# Substitutions at a nanobody interface with an HPt domain-containing protein

The target was an HPt domain-containing protein from Roseimicrobium.

Target sequence: MSATQPAVVDEDQFLQCLTGETEIDQDLLLLSMTQCEEALAAMSQALHSGNDAAWLQATHRARGFCGTMGFARAAHLWNIAEFEAKTPEARSESMAVIRNTVEELRAELRARGYEIPDTCISPS

Starting nanobody, numbered sequentially along the chain: QVQLVESGGGLVQPGGSLRLSCVASGFTGSFLIANWFRQAPGKEREFVAGVISEVGYTYYADSVKGRFTVSRDDAKNTVYLQMNSLKPEDTGVYYCKRPSSLLPGALWGQGTQVTVSS

Computed backbone of the complex, before any changes:
Amino acid sequence: MSATQPAVVDEDQFLQCLTGETEIDQDLLLLSMTQCEEALAAMSQALHSGNDAAWLQATHRARGFCGTMGFARAAHLWNIAEFEAKTPEARSESMAVIRNTVEELRAELRARGYEIPDTCISPS
Amino acid sequence: QVQLVESGGGLVQPGGSLRLSCVASGFTGSFLIANWFRQAPGKEREFVAGVISEVGYTYYADSVKGRFTVSRDDAKNTVYLQMNSLKPEDTGVYYCKRPSSLLPGALWGQGTQVTVSS
């Protein structure tokens, strides 16, 4: 059996971030998904441009944010993207895996009753 | 050892102002989220206000909107709660809660007393 993959949501850590105010918590989780989507966009841009520093900055930020929010599986995968994905091929693969995990997270938050749209990033 | 220390509480008349501080010590990382809670005697601890530092997003309980403001000084690892137009209903012990992925669970401070009375 391979090493146990973290749960999509670490329940205890996740609950520590919530305020108990329904409308506020809804907005916090929408913002959190937006941060995940923005991180993937930044990683894609960094990969396309060959910008290693931008890749490391985007993965580092996402790992920390997800760890704080209790998005444990995503944090684990962003850790791999930050510290282990060294080639363009490895980085492309890490992004694909993280996209799938962000979709798992979206489904998990929806199952908990939060209103999370298919795409959280707003055009600006 | 990591500790959160709240300060700035005191006795103030209705309509007055106080500025609370929450300082993290013994920790070299940053906290991405800081939430203020308060507890009046005999009541449950309730949310007051918070901030997600990286995006600058602040959020407030309805009872304090327009009167309280959260801010941060990242260089000092400090979160502030500016409380204006204080009411007797704001009386209580104010706590800072700062979740961190580097520590199990969230850190709470020991609290600072705010008393709004004539």
């Amino acid at each position: 059996m391979s090493a146990t993959q973290p749960a999509v949501v670490d329940e205890d850590q996740f609950l520590q971030c919530l305020t108990g105010e329904t409308e506020i918590d809804q907005d916090l989780l929408l913002l959190s998904m937006t941060q995940c989507e923005e991180a993937l966009a930044a990683m894609s841009q960094a990969l396309h441009s060959g910008n290693d520093a931008a890749w490391l900055q985007a993965t580092h930020r996402a790992r920390g944010f997800c760890g704080t929010m209790g998005f444990a599986r995503a944090a684990h995968l962003w850790n791999i993207a930050e510290f282990e994905a060294k080639t363009p091929e490895a980085r492309s693969e890490s992004m694909a895996v993280i996209r799938n995990t962000v979709e798992e997270l979206r489904a998990e938050l929806r199952a908990r009753g939060y209103e999370i749209p298919d795409t959280c990033i707003s055009p600006s | 050892q990591v500790q959160l220390v709240e300060s700035g509480g005191g006795l103030v008349q209705p309509g007055g102002s106080l500025r609370l501080s929450c300082v993290a010590s013994g920790f070299t990382g940053s906290f991405l989220i800081a939430n203020w809670f308060r507890q009046a005697p005999g009541k449950e601890r309730e949310f007051v206000a918070g901030v997600i530092s990286e995006v600058g997003y602040t959020y407030y309980a309805d009872s304090v909107k327009g009167r309280f403001t959260v801010s941060r000084d990242d260089a000092k690892n400090t979160v502030y709660l500016q409380m204006n137009s204080l009411k007797p209903e704001d009386t209580g012990v104010y706590y800072c809660k700062r979740p961190s992925s580097l520590l199990p669970g969230a850190l709470w401070g020991q609290g600072t007393q705010v008393t709004v009375s004539s």

All structures and binding effects described here, however plausible, were computed rather than measured.

## CDR1 and the CDR2 tyrosines

The first design combined L32R in CDR1 with E54I in CDR2. Binder L32 had rested on target F65 and T68, and E54 had formed a salt bridge with target R61. In this mutant, predicted binding was diminished. R32 kept only T68, while I54 lay against target G64 and F65. Losing the bridge and bringing a charge near a nonpolar surface may both have contributed.

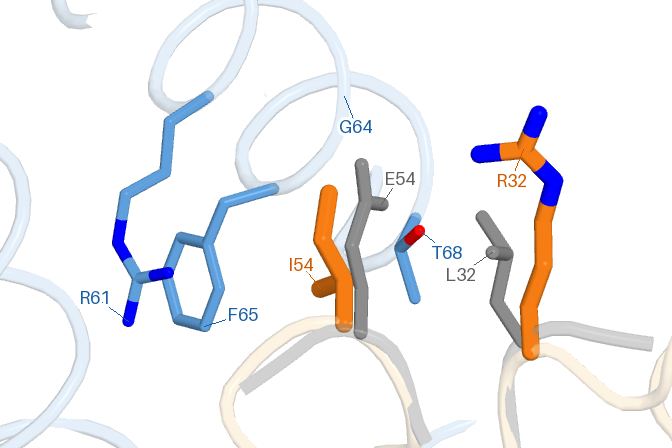
L32R and E54I near target R61, G64, F65 and T68, with the old binder laid onto the new pose (old side chains gray, new orange, target residues blue). These views use one predicted model apiece and draw its polar contacts as dashes; the discussion ignores those that don't recur across predictions.

The next design paired Y59W in CDR2 with L103S in CDR3. Binder Y59 had covered target T19, I24 and L28; L103 had no stable contact. Against the baseline, still the starting sequence, the variant lost heavily on predicted affinity. W59 reached target L31 but left T19, binder Y57 lost target L28, and S103 made no lasting contact. The larger ring may have crowded its neighbour.

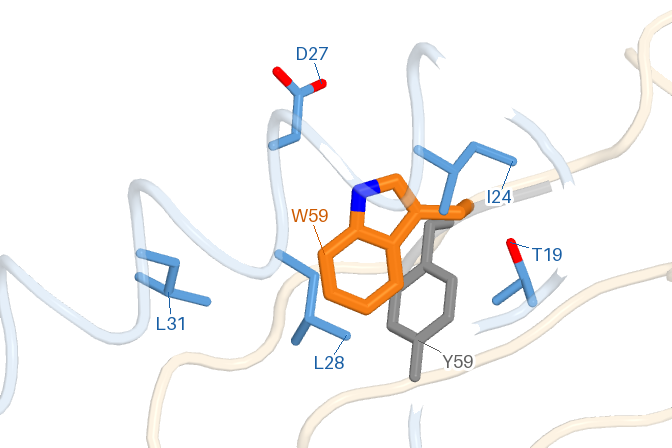
Y59W with target T19, I24, D27, L28 and L31.

Y57F and Y59R altered both CDR2 tyrosines, which had shared target L28, with Y57 also meeting L31 and Y59 meeting T19 and I24. The computed verdict was a loss. F57 lay against target D27 and L31, and R59 retained only I24, hydrogen bonding to its backbone. Neither covered L28, suggesting that useful hydrophobic burial had been given up.

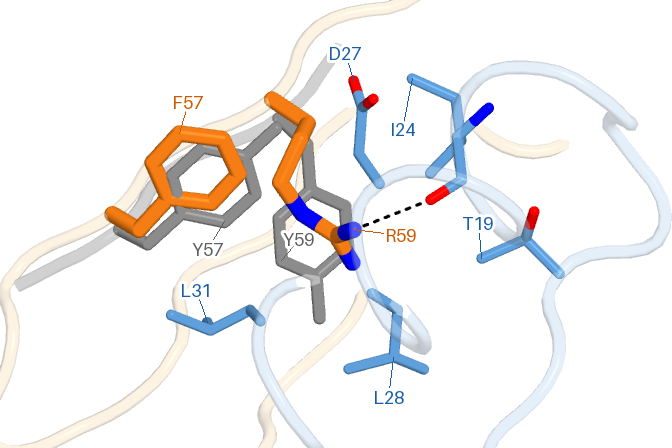
Y57F and Y59R with target T19, I24, D27, L28 and L31.

Y57F was then paired with S101G, replacing the ring on target L28 and L31 and a CDR3 serine on target G67. Predicted binding strength seemed lower than for the baseline. F57 kept both leucines, but G101 only grazed target Q13. Binder K97 lost a hydrogen bond to target Q16, although the backbone of binder A106 gained one. A more flexible CDR3 was one possible cause.

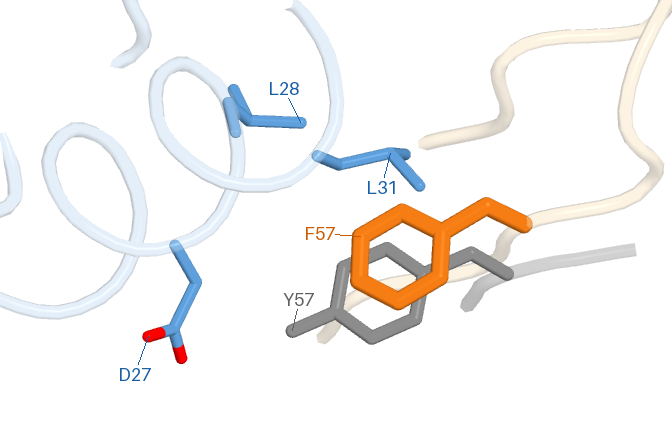
Y57F with target D27, L28 and L31.

L32I and I33M changed adjacent CDR1 residues, which had contacted target F65 and T68, and target C17 and T68, respectively. All told, the variant was predicted to bind more strongly, and it became the baseline. I32 added target G64, M33 exchanged T68 for L28, and the backbone of binder A106 bonded to target Q16. Reshaping these side chains while keeping them nonpolar probably improved the fit.

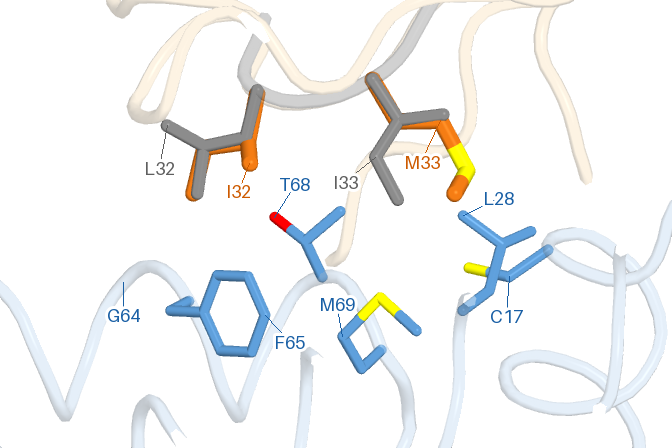
L32I and I33M with target C17, L28, G64, F65, T68 and M69.

## CDR2 and the CDR3 edge

V55D and P99V replaced a CDR2 valine that skimmed target L31, Q35 and R61, and a CDR3 proline on target C17. Modelled binding was essentially preserved, and the baseline stood. D55 formed a salt bridge with target R61, V99 met target Q16 and T68, and binder A106 lost its backbone bond. Gains and losses may have cancelled.

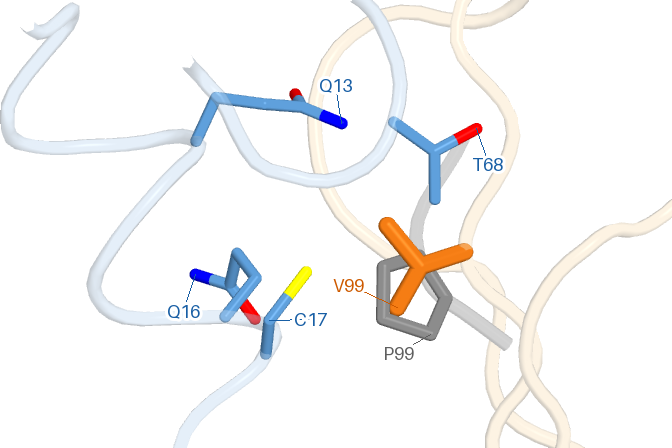
P99V with target Q13, Q16, C17 and T68.

I52L and Y59F followed in CDR2, where I52 had touched target L28 and Y59 had spanned T19, I24 and L28. Against the baseline, the variant lost on predicted affinity. L52 turned to target F65, F59 held only I24, and binder Y57 slipped off L28. Uncovering that leucine was again a plausible cost.

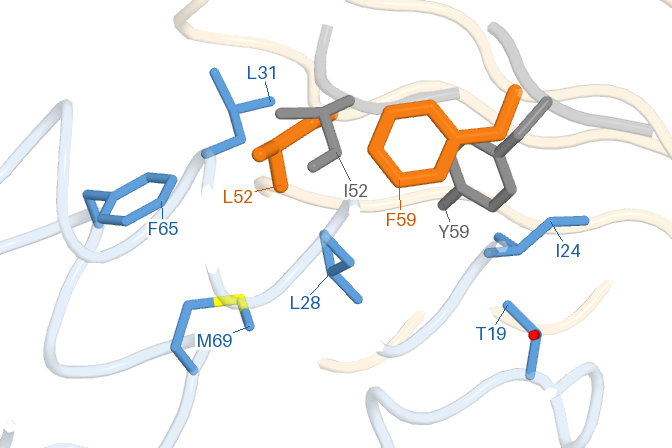
I52L and Y59F with target T19, I24, L28, L31, F65 and M69.

Y57F returned alongside the CDR3 substitution S100N. Binder Y57 had lain on target L28 and L31, while S100 only brushed Q13. The computed verdict was neutral, and neither substitution was kept. Both new residues reproduced those contacts. The Y57 hydroxyl thus appeared dispensable, hinting that the earlier losses with Y57F owed more to its partners.

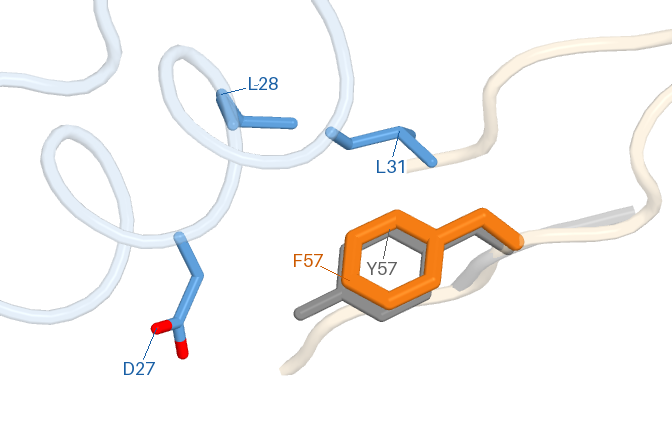
Y57F with target D27, L28 and L31.

## The loops facing target Q35 and R61

G29F and E54W replaced a CDR1 glycine without stable contacts and the glutamate bridged to target R61. Predicted binding strength seemed higher than for the baseline, and both were carried forward. W54 lay across target F65, T68 and M69, with a backbone hydrogen bond to R61. Binder F31 engaged target H60, R61 and G64, while binder I32 released F65 and T68. Aromatic burial probably outweighed the lost bridge, although F29, itself without stable contacts, may have helped reposition CDR1.

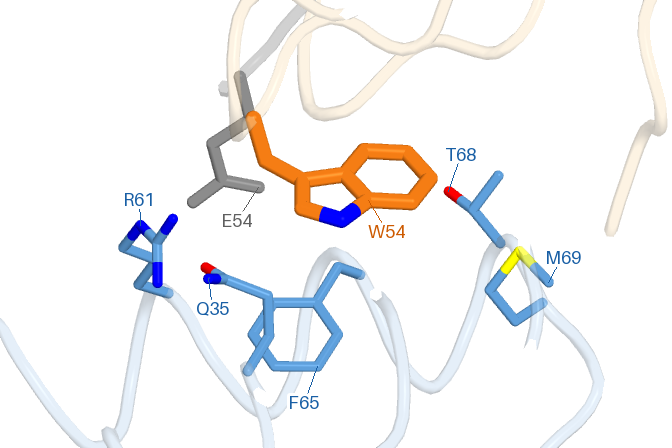
E54W with target Q35, R61, F65, T68 and M69.

V55D and P99V were retried on this background, where V55 touched target L31 and Q35, and P99 touched Q16 and C17. All told, the variant was expected to bind more strongly, and it became the baseline. D55 and W54 both hydrogen bonded to target Q35, and V99 kept Q16. Binder S101 regained target G67 and made a backbone bond to T68. The previously neutral pair apparently depended on its surroundings, perhaps on W54.

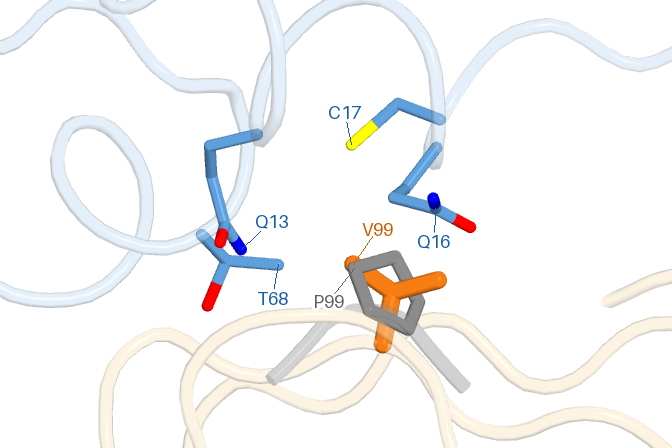
P99V with target Q13, Q16, C17 and T68.

F31Y and W54E altered the two rings around target F65. Binder F31 had also contacted target H60, R61, G64 and, through its backbone, T68; W54 had also engaged Q35, R61, T68 and M69. In this mutant, predicted binding was sharply diminished. Y31 lost H60 and R61, E54 scarcely reached R61, and binder D55 left Q35 to bridge with R61. Glutamate presumably could not replace the indole's broad nonpolar face.

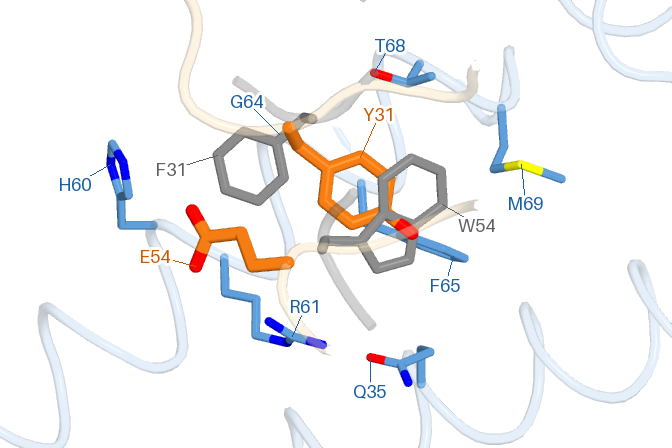
F31Y and W54E with target Q35, H60, R61, G64, F65, T68 and M69.

W54Y and D55Y replaced the binder's hydrogen-bond partners of target Q35, including the ring over F65, T68 and M69. Against the baseline, the variant lost heavily on predicted affinity. Y54 contacted only R61, hydrogen bonding to it, while Y55 bonded to Q35 and leaned on F65. Aromatic character alone seemed insufficient, since neither tyrosine reached T68 or M69.

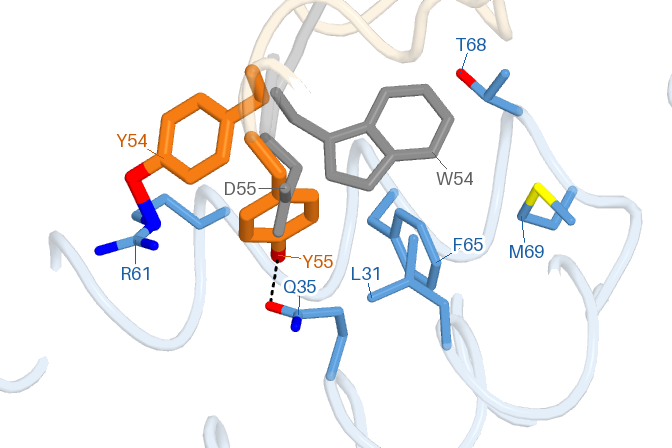
W54Y and D55Y with target L31, Q35, R61, F65, T68 and M69.

## CDR3 and the surface around target F65

S100R and G105F enlarged CDR3 residues that had only grazed the target, S100 at Q13 and T68, and G105 at Q13 and Q16. The computed verdict was neutral, leaving the baseline unchanged. R100 made a backbone bond to target Q13 and F105 met D12 and Q13, but binder S101 lost its bond to T68. Added bulk at this polar edge seemed to offer little.

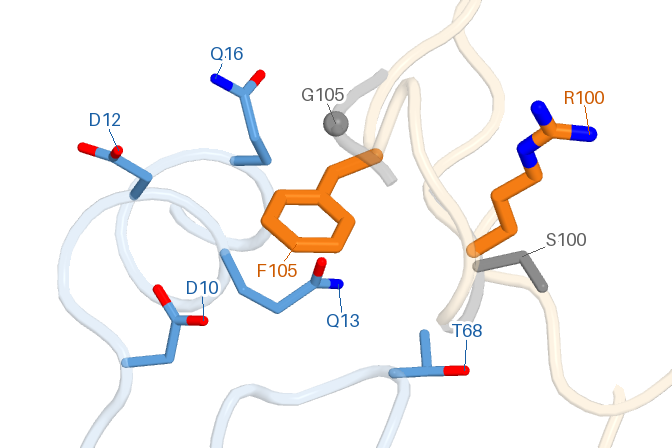
S100R and G105F with target D10, D12, Q13, Q16 and T68.

W54E was next combined with S100N, replacing the indole on target F65, T68 and M69 and the serine near Q13 and T68. Predicted binding strength seemed far lower than for the baseline. Binder E54 and D55 both bridged to target R61, abandoning Q35, and N100 made a backbone bond to Q13. Because S100N had been tolerated earlier, losing tryptophan was the likelier cause.

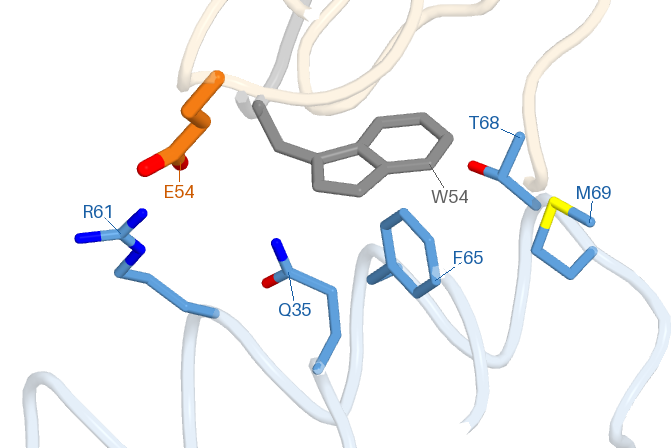
W54E with target Q35, R61, F65, T68 and M69.

F31L and I52E changed the CDR1 ring on target H60, R61, G64 and F65, and a CDR2 isoleucine lightly touching target L28, L31 and Q35. All told, the variant was predicted to bind far more weakly. It could not be placed reliably on the target, so contacts offered no explanation. Removing the ring or introducing charge beside the target's leucines could have been responsible.

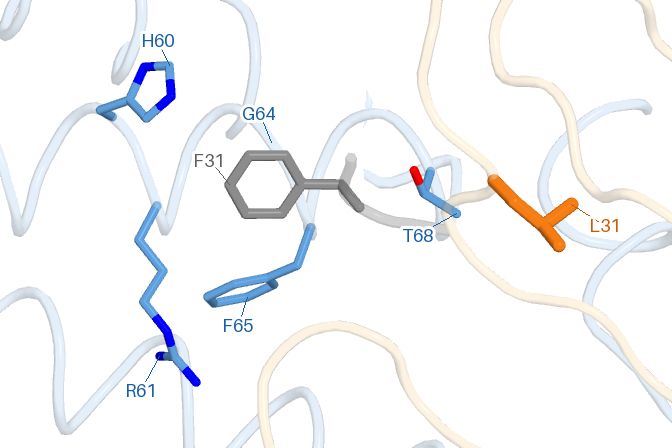
F31L with target H60, R61, G64, F65 and T68, the variant laid onto the earlier design's pose.

W54E and D55V restored the starting residues in place of the indole over target F65, T68 and M69 and the aspartate bonded to Q35. Modelled binding was diminished. E54 bridged to target R61, and V55 contacted target L31, Q35 and F65. The loss was smaller than with the other W54E designs, perhaps because valine supplied some nonpolar cover and avoided adjacent negative charges.

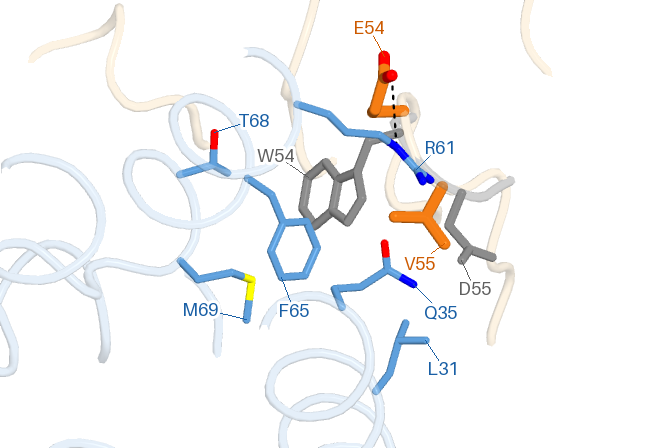
W54E and D55V with target L31, Q35, R61, F65, T68 and M69.

F31Y was also paired with S101D. Binder F31 had lain on target H60, R61, G64 and F65, and S101 on G67, each with a backbone bond to T68. Against the baseline, the variant roughly tied on predicted affinity and was not kept. Both bonds survived; Y31 lost F65, while D101 added contact with G64 and T68. This tolerance suggested that W54E had driven the earlier loss with F31Y.

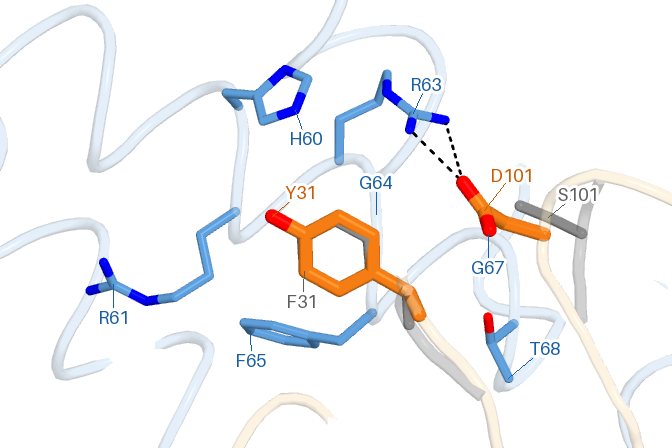
F31Y and S101D with target H60, R61, R63, G64, F65, G67 and T68.

## What the target asks of a binder

The best design carried G29F, L32I, I33M, E54W, V55D and P99V. It was predicted to bind far better than the starting nanobody, with a confidently modelled interface.

Final sequence: QVQLVESGGGLVQPGGSLRLSCVASGFTFSFIMANWFRQAPGKEREFVAGVISWDGYTYYADSVKGRFTVSRDDAKNTVYLQMNSLKPEDTGVYYCKRVSSLLPGALWGQGTQVTVSS

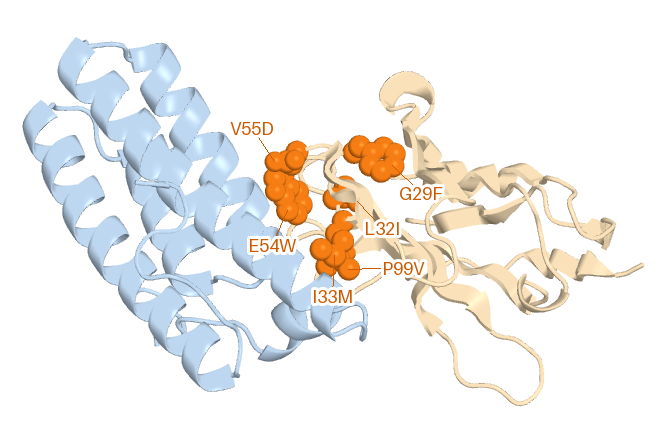
The final complex, with the target pale blue, the binder pale orange and side chains that differ from the start as orange spheres.

The predictions favored aromatic cover around target F65: tryptophan at binder position 54, reaching T68 and M69, and phenylalanine or tyrosine at 31, against H60, R61 and G64. Beside W54, they favored D55 bonded to target Q35, introduced together with V99. Nonpolar residues suited binder positions 32 and 33, with M33 meeting target C17 and M69.

On the neighbouring surface, the predictions favored Y59 over target T19, I24 and L28, and either tyrosine or phenylalanine at 57 over L28 and L31. Framework F47 against target T19, E21 and I24, and CDR3 K97 bonded to target Q16, also carried the modelled interface but were never varied. Binder S101 contacted target G67 and T68, and aspartate was tolerated there.

Although the substitutions came in pairs, the predictions argued against replacing W54 or Y59, trading nonpolar cover for salt bridges to target R61, or placing charge at binder positions 32 or 52. Extra bulk at 100 and 105 brought no predicted benefit.